Antibody variants against a thioesterase domain-containing protein

The target is a thioesterase domain-containing protein from Eubacteriales: MDIYEKIKESRNTTNPFCKRLGIWVEELREGYARVTKTVGPEDLNPVGVPHGGVYFSMADTASGSAMASHGYLAVTVNANYNFLRSAQLGDVLTAEAQESKHGRTLSFFDVRITNQDGTLLGTGIFTFYRLDRKIEI

The starting antibody Fv, numbered sequentially along its heavy (H:) and light (L:) chains, is: VH: QVQLVQSGAEVKKPGASVKVSCKAFGYTFTRHLIHWVRQAPGQGLEWVGWITPESGITNYAQKFQGRVTMTRDTSISTAYMELSRLRSDDTAVYYCAREVQMPGGVYVLGYWGQGTMVTVSS VL: DIQMTQSPSSVSASVGDRVTIACRASQSIIRYLNWYQQRPGKAPQLLIYAATSLHSGVPSRFSGSGSGTDFTLTINSLQPEDFATYYCQQYFSRRRTFGGGTKLEIK

The two are predicted to dock like this:
């Protein structure tokens, strides 16, 4: 199992928040990750569409997974997300993070979220701070 | 234990409607989707639709749009499926099934009712 | 709706045989595929979820593979209790669909 598959397996098995939300890392490679989630009944706000936090959590997980490809622990230090279109219950959402800049201390990721039809739901930029500790695999 | 108990067999004439009930036991009814799946004699499984018991939001297979109505009564933990303008090819066993979330954000039909035979004959 | 095509529609096999069952989706469904087993006169039971993951209590002679549009259920060393009908089911769309089923019969 190569290093990226090991990191992906770890992120899918040891993250209680993602387990509870049903966020799954589908692909992880250097500076890139793709995650998916089905919109379930527990994700809905009172008007019956996904809570805004669903998109933000997927974007953070995708970009954090892409950041983890570098082999170090990291934390989110800044993020934004633009709501372009709402999803519906039962949709499968995909968040993709692509590194735009890998700095010595800070790394920057462009994130896009689409539904099962490829419709763009939102975009964002997430910034991570590298910690001085390697990921233990 | 999780259990889904369905109403008894029905015999209907073409053009009529049928309403099948599915009473839930052993879990919090409002927290999980109920799906309906049918199976004509000797045939495969056919997904009819689902309902969210808490809010009443539904989704139906395209084939059944305009003929099926799914409802629920949360006070008695019961889901309903009503199929109108019945035809002979609607003869089938109708199952209710409770959705379960599995690891990795996966949704499955984990618990099934015993099935309700609906026979449509002239 | 996403169409799911199973092949073959039936297969005859002997105890101890290895059997493969195919399922094809009309569009990519990534890994959003489940397999169900249905014995005669019974409600379906979950066998495999997320294309490859065995449900609790399912024997290791069952395996699932594939992603995207093409999926396979494999049963190694058939046992008498494995003679049933098998269905794939996608949940990539709000509107679920089942495959047509594959009936596995004793030779």
């Amino acid at each position: 199992m190569d290093i990226y598959e090991k990191i992906k397996e770890s992120r899918n098995t040891t993250n209680p928040f993602c387990k509870r939300l049903g966020i799954w890392v589908e692909e992880l490679r250097e500076g890139y990750a793709r995650v998916t989630k089905t919109v379930g009944p527990e994700d809905l706000n009172p008007v019956g569409v996904p809570h805004g936090g669903v998109y933000f959590s997927m974007a953070d997980t995708a970009s954090g997974s892409a950041m983890a490809s570098h082999g170090y622990l990291a934390v989110t230090v800044n993020a934004n997300y633009n709501f372009l279109r709402s999803a519906q219950l039962g949709d499968v959402l995909t968040a993709e993070a692509q590194e735009s800049k890998h700095g010595r201390t800070l790394s920057f990721f462009d994130v896009r979220i689409t539904n099962q039809d490829g419709t763009l739901l939102g975009t964002g930029i997430f910034t991570f701070y590298r910690l001085d500790r390697k990921i233990e695999i | 234990q999780v259990q889904l108990v369905q109403s008894g067999a029905e015999v209907k004439k073409p053009g009529a409607s049928v309403k099948v009930s599915c009473k839930a036991f052993g879990y919090t009814f409002t927290r999980h989707l109920i799906h309906w799946v049918r199976q004509a004699p000797g045939q495969g499984l056919e997904w009819v639709g689902w309902i969210t018991p808490e809010s009443g939001i539904t989704n139906y297979a395209q084939k059944f749009q305009g003929r099926v109505t799914m409802t629920r009564d949360t006070s008695i933990s019961t889901a309903y499926m009503e199929l109108s303008r019945l035809r002979s090819d609607d003869t089938a066993v109708y199952y209710c099934a409770r959705e379960v979330q599995m690891p990795g954000g996966v949704y499955v039909l984990g618990y099934w009712g015993q099935g309700t035979m609906v026979t449509v004959s002239s | 709706d996403i169409q799911m095509t199973q092949s073959p529609s039936s297969v005859s096999a002997s105890v101890g045989d290895r059997v493969t069952i195919a399922c094809r989706a009309s569009q990519s469904i990534i890994r959003y595929l489940n397999w169900y087993q249905q014995r005669p006169g019974k409600a379906p039971q979950l066998l495999i979820y997320a294309a490859t993951s065995l449900h609790s209590g399912v024997p290791s002679r069952f395996s699932g593979s594939g992603s995207g549009t093409d999926f396979t259920l494999t049963i190694n060393s058939l046992q008498p209790e494995d003679f049933a009908t098998y269905y794939c089911q996608q949940y990539f769309s709000r509107r679920r669909t089942f495959g047509g089923g594959t009936k596995l019969e004793i030779k």

Nothing here was measured; every structure and outcome is a computed prediction.

1. Q: Is the L:Ser93Asp variant predicted to lose affinity for the target? A: Yes, a great deal. In the starting design, our first baseline, this CDR-L3 serine only grazes the target's Gly90. With aspartate, the antibody cannot be placed reliably on the target. A negative charge may be unwelcome near the loop carrying the target's Asp91, but the serine's faint contact does not explain so large a loss.

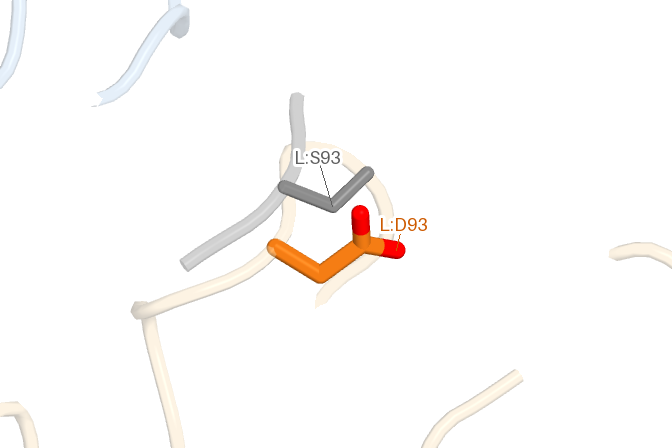
Close-up of L:Ser93Asp, with the old side chain in gray and the new in orange; target residues, blue in other close-ups, are too distant to be drawn. Here and below, any dashes link polar atoms that lie close in one sampled model; the description keeps to bonds found in a majority of the models.

2. Q: What's the binding verdict on L:Arg94Tyr? A: Unfavorable: much weaker predicted binding. This CDR-L3 arginine lies along the target from Gln88 to Asp91, with a hydrogen bond to Gln88 and a salt bridge to Asp91. The variant yields no trustworthy bound structure, plausibly because a neutral, rigid ring cannot replace a flexible side chain that pairs with an acid.

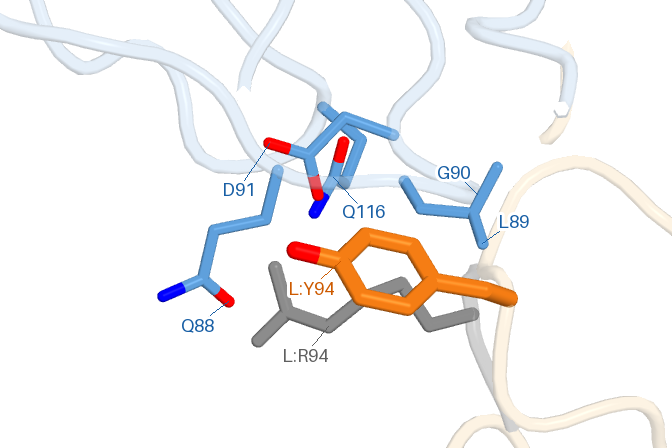
L:Arg94Tyr overlaid on the baseline pose, beside target residues Gln88 to Asp91.

3. Q: Is L:Arg31Tyr predicted to strengthen or weaken binding? A: To weaken it sharply. In CDR-L1, the arginine rests against the target's strand residues Trp24 and Glu26 and forms a salt bridge with the glutamate. Tyrosine could in principle pack against tryptophan, but it offers no charge. That is a likely cause, although the variant's placement is too uncertain to read new contacts from.

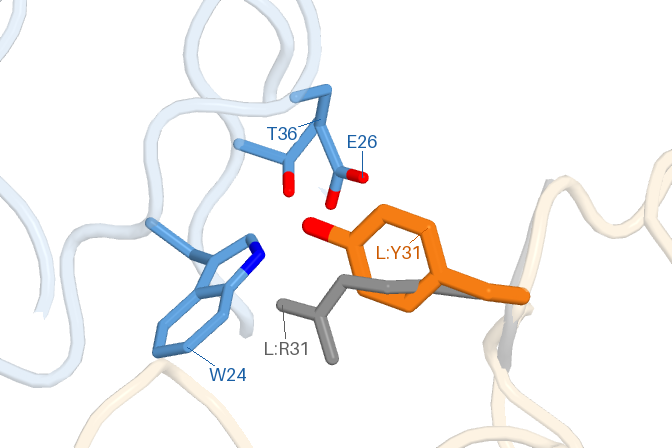
L:Arg31Tyr overlaid on the baseline pose, with the target's Trp24, Glu26 and Thr36.

4. Q: How does H:Gly105Thr compare with the baseline? A: It probably underperforms by a wide margin. The CDR-H3 glycine just brushes the target's Gly22 and Thr38, and no dependable binding mode emerges with threonine. A branched side chain may crowd this spot or prevent a backbone shape that glycine adopts easily.

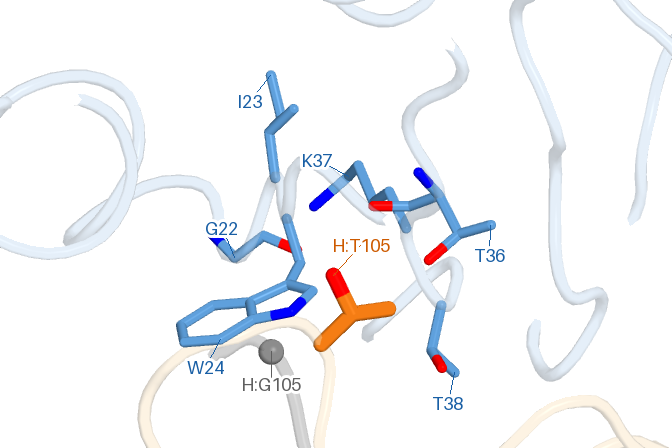
H:Gly105Thr overlaid on the baseline pose, with target residues Gly22 to Trp24 and Thr36 to Thr38.

5. Q: Does the H:Thr52Tyr variant lose predicted affinity? A: No, it gains a lot. The CDR-H2 threonine touches only the target's Leu89, whereas tyrosine also reaches Pro41 and Leu44. Its large ring seems well suited to covering these nonpolar side chains together. Elsewhere, H:Tyr107 picks up a contact with the target's Gly40. This variant becomes the baseline.

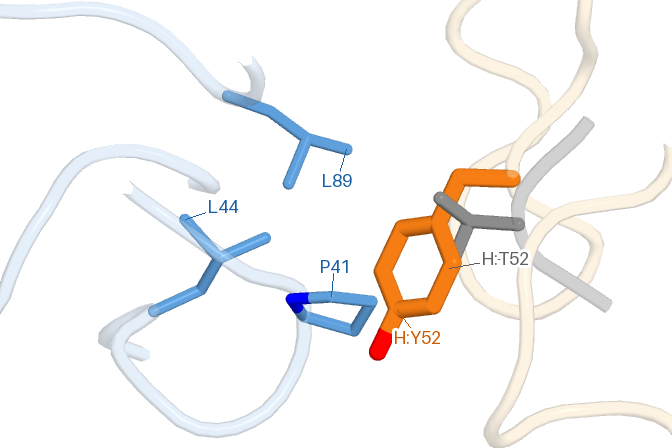
H:Thr52Tyr with the target's Pro41, Leu44 and Leu89.

6. Q: What's the verdict on L:Arg94Val? A: Unfavorable: binding is expected to weaken. Valine keeps contact with the target's Gly90 but gives up Gln88, Leu89 and Asp91, including the hydrogen bond and salt bridge. It appears too short and too nonpolar to do the arginine's job.

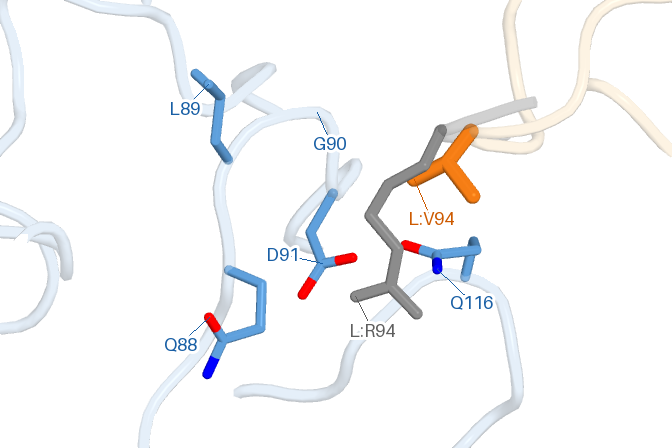
L:Arg94Val beside target residues Gln88 to Asp91 and Gln116.

7. Q: On the baseline that now carries H:Tyr52, should L:Arg94Tyr strengthen or weaken binding? A: It is again predicted to weaken it greatly. This time the contacts can be read, and tyrosine, like valine, packs against only the target's Gly90. Since a small and a large replacement both fall short, arginine's charge and hydrogen bonding probably matter more than its bulk.

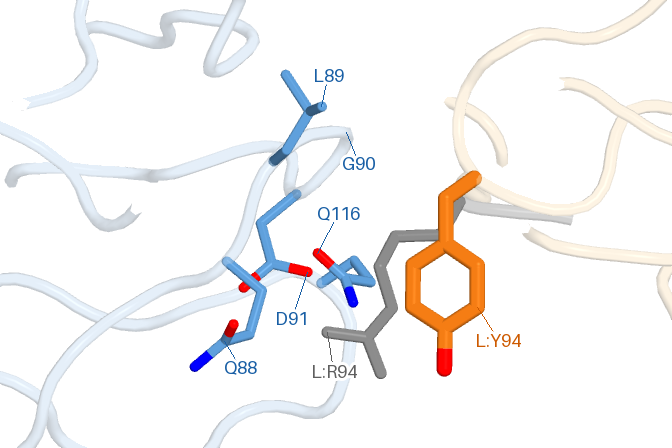
L:Arg94Tyr with the target's Gln88, Leu89, Gly90 and Asp91.

8. Q: How does L:Arg31Val measure up to the baseline? A: It probably does far worse. Valine scarcely reaches the target's Trp24 and loses both the packing and the salt bridge at Glu26. Together with the tyrosine result, this suggests that the site calls for a long, positively charged side chain.

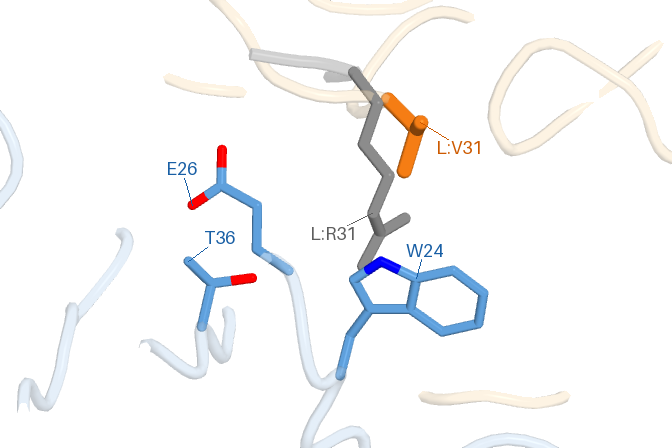
L:Arg31Val near the target's Trp24, Glu26 and Thr36.

9. Q: Does H:Tyr52Phe + L:Ile30Arg lose affinity? A: No, predicted affinity is about preserved. Phenylalanine still covers the target's Pro41, Leu44 and Leu89, suggesting that the ring matters more than the hydroxyl. In CDR-L1, L:Arg30 trades isoleucine's packing against the target's Glu26 for a hydrogen bond to its Thr94, while coming close to its like-charged Arg34. Packing also lapses between H:Tyr107, L:Tyr32 and L:Arg94 and the target's Gly40, Thr36 and Asp91, respectively. Gains and losses may cancel, and neither mutation is kept.

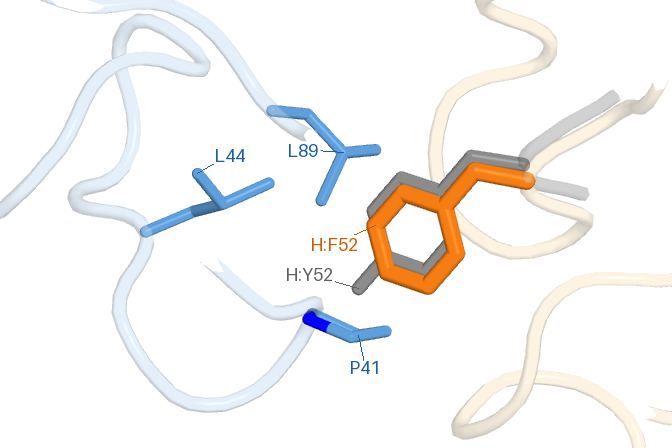
The H:Tyr52Phe mutation with the target's Pro41, Leu44 and Leu89.

10. Q: What's the binding verdict on H:Arg31Glu? A: Indifferent: no real change is predicted. Arginine and glutamate both merely skim the target's Pro41. Tolerance of a full charge reversal suggests that this CDR-H1 position is peripheral. The baseline stays as it is.

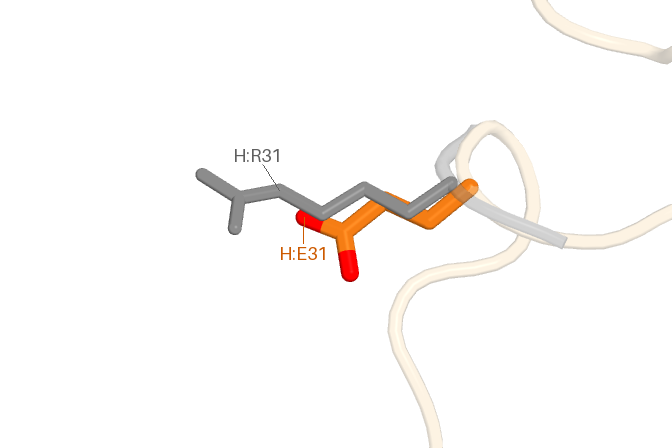
H:Arg31Glu, with no target residue near enough to be drawn.

11. Q: Is H:Tyr107Gln + L:Ile30Gln predicted to strengthen or weaken binding? A: To weaken it. In CDR-H3, H:Gln107 holds on to the target's Thr38 but loses Gly40. L:Gln30 leaves the target's Glu26 and hydrogen bonds to its Arg34. Both mutations replace a good packing surface with a flexible polar group, which the new bond may not make up for, but their separate effects are unknown.

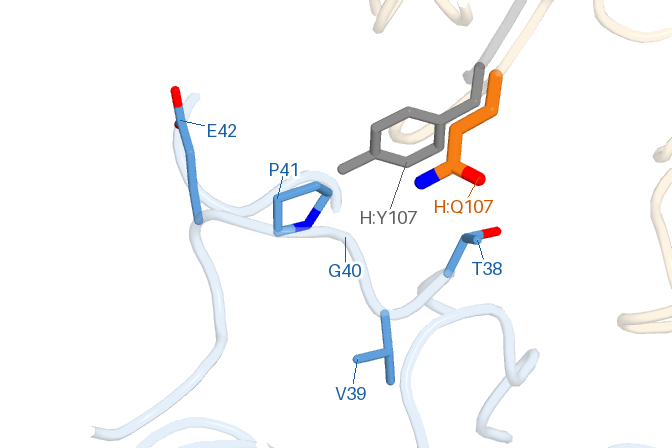
The H:Tyr107Gln mutation along target residues Thr38 to Glu42.

12. Q: How does H:Trp50Gln + L:Arg31His fare against the baseline? A: It probably underperforms. The CDR-H2 tryptophan leans on the target's Leu89, while glutamine finds no lasting contact. L:His31 still packs against the target's Trp24 and Glu26, but a hydrogen bond takes the place of the salt bridge. The cost could come from the lost hydrophobic contact, the lost charge pair or both.

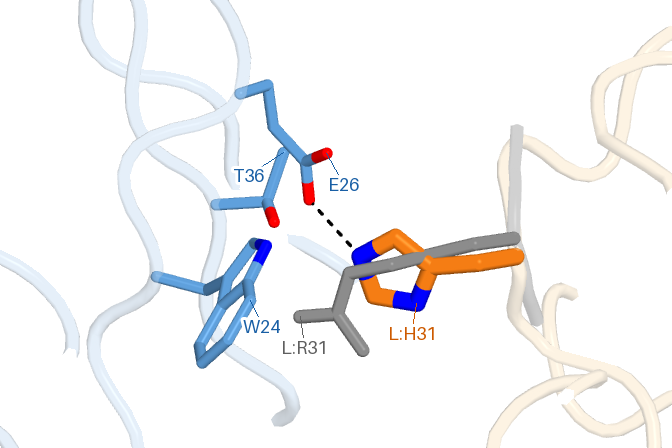
The L:Arg31His mutation with the target's Trp24, Glu26 and Thr36.

13. Q: Does the H:Gln101Arg variant lose affinity? A: No, it is predicted to gain affinity. The CDR-H3 glutamine hardly meets the target's Arg20 and Glu42. Arginine hydrogen bonds to the backbone of the target's helical Arg20 and Leu21, and both packs against Glu42 and forms a salt bridge with it. These gains apparently outweigh the nearby positive charge of the target's Lys37 and a lost contact between H:Leu33 and the target's Leu89. The mutation joins the baseline.

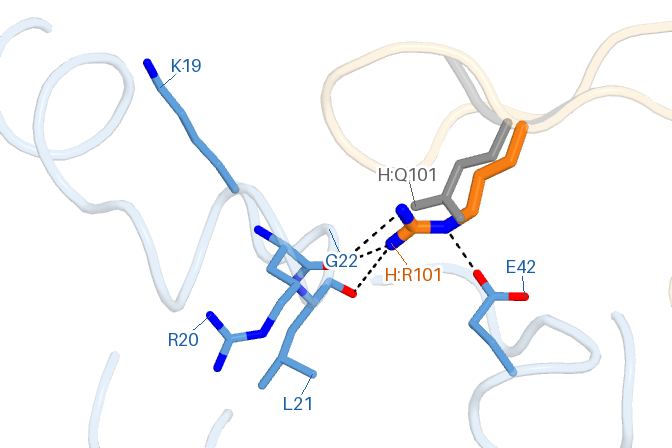
H:Gln101Arg with target residues Lys19 to Gly22 and Glu42.

14. Q: What's the verdict on H:Gly105Tyr? A: Unfavorable: weaker modelled binding. Where glycine made only glancing contact, tyrosine presses against the target's Lys19, Gly22, Ile23 and Trp24, but H:Arg101 stops packing against the target's Glu42. As with threonine, adding a side chain may disturb the shape of CDR-H3, so more contact need not mean a better fit.

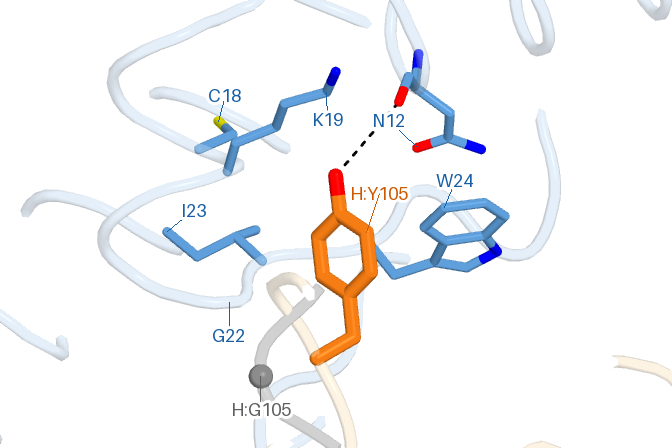
H:Gly105Tyr with the target's Lys19, Gly22, Ile23 and Trp24.

15. Q: Is L:Tyr91Ala + L:Ser93Gly expected to strengthen or weaken binding? A: It is predicted to strengthen it. Both CDR-L3 positions touch the target only lightly: L:Ala91 stays near its Val92 and leaves Thr38, while L:Gly93 skims Val92 and Gln116 as well as Gly90. Elsewhere, L:Arg94 gains a backbone-to-backbone hydrogen bond with the target's Gly90, and H:Arg101 gains a hydrogen bond to the backbone of its Lys19. H:Arg101 and H:Tyr107 lose packing against the target's Glu42 and Gly40, respectively. Smaller residues may let the loop settle better, though neither mutation can be credited alone. Both are carried forward.

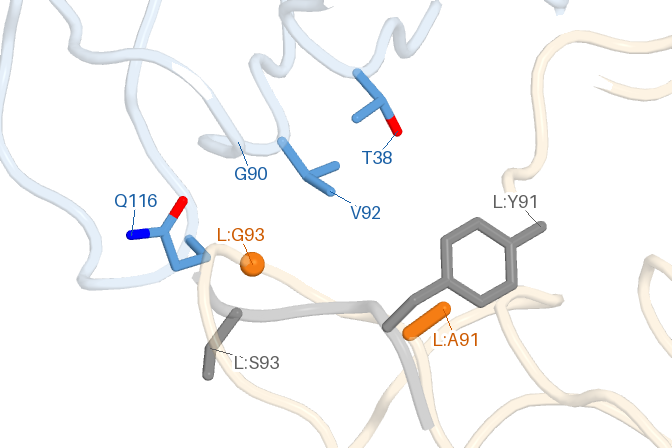
L:Tyr91Ala + L:Ser93Gly with the target's Thr38, Gly90, Val92 and Gln116.

16. Q: How does H:Tyr107Phe compare with the baseline? A: It probably matches it. In this baseline, the tyrosine sits against the target's Thr38 and hydrogen bonds to its Glu42. Phenylalanine keeps the packing and drops the bond, so the hydroxyl seems dispensable, perhaps because H:Arg101 already pairs with that glutamate. The baseline retains tyrosine.

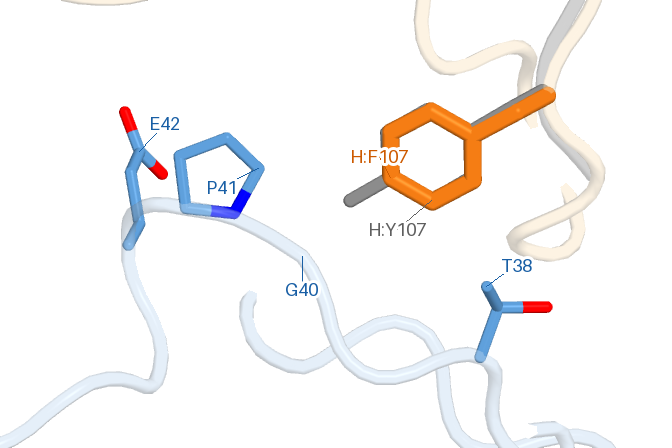
H:Tyr107Phe with the target's Thr38, Gly40, Pro41 and Glu42.

The best variant overall carries H:Thr52Tyr + H:Gln101Arg + L:Tyr91Ala + L:Ser93Gly. It is predicted to bind far better than the starting design, with a confidently modelled interface. Its sequence is: VH: QVQLVQSGAEVKKPGASVKVSCKAFGYTFTRHLIHWVRQAPGQGLEWVGWIYPESGITNYAQKFQGRVTMTRDTSISTAYMELSRLRSDDTAVYYCAREVRMPGGVYVLGYWGQGTMVTVSS VL: DIQMTQSPSSVSASVGDRVTIACRASQSIIRYLNWYQQRPGKAPQLLIYAATSLHSGVPSRFSGSGSGTDFTLTINSLQPEDFATYYCQQAFGRRRTFGGGTKLEIK

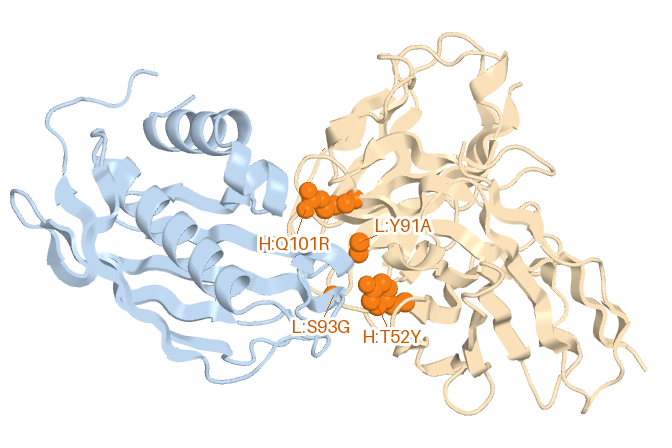
The final complex, with the target in pale blue, the antibody in pale orange and the side chains that differ from the start as orange spheres.

The predictions favor arginines that meet the target's acidic residues: L:Arg31 at Glu26, L:Arg94 at Asp91 and H:Arg101 at Glu42. Each also packs against or hydrogen bonds to other target residues. They favor an aromatic ring at H:52, spanning the target's Pro41, Leu44 and Leu89, and probably another at H:107 against its Thr38; neither appears to need a hydroxyl. H:Leu33 and H:Trp50 help cover the same nonpolar patch as H:Tyr52, and L:Tyr32 and L:Phe92 both meet the target's Val92, though none of these is tested alone.

Small residues are preferred where the loops seem to need room: glycine at H:105, and alanine at L:91 together with glycine at L:93. The predictions argue against neutral replacements for L:Arg31 or L:Arg94, aspartate at L:93 and added bulk at H:105, even when that bulk makes new contacts.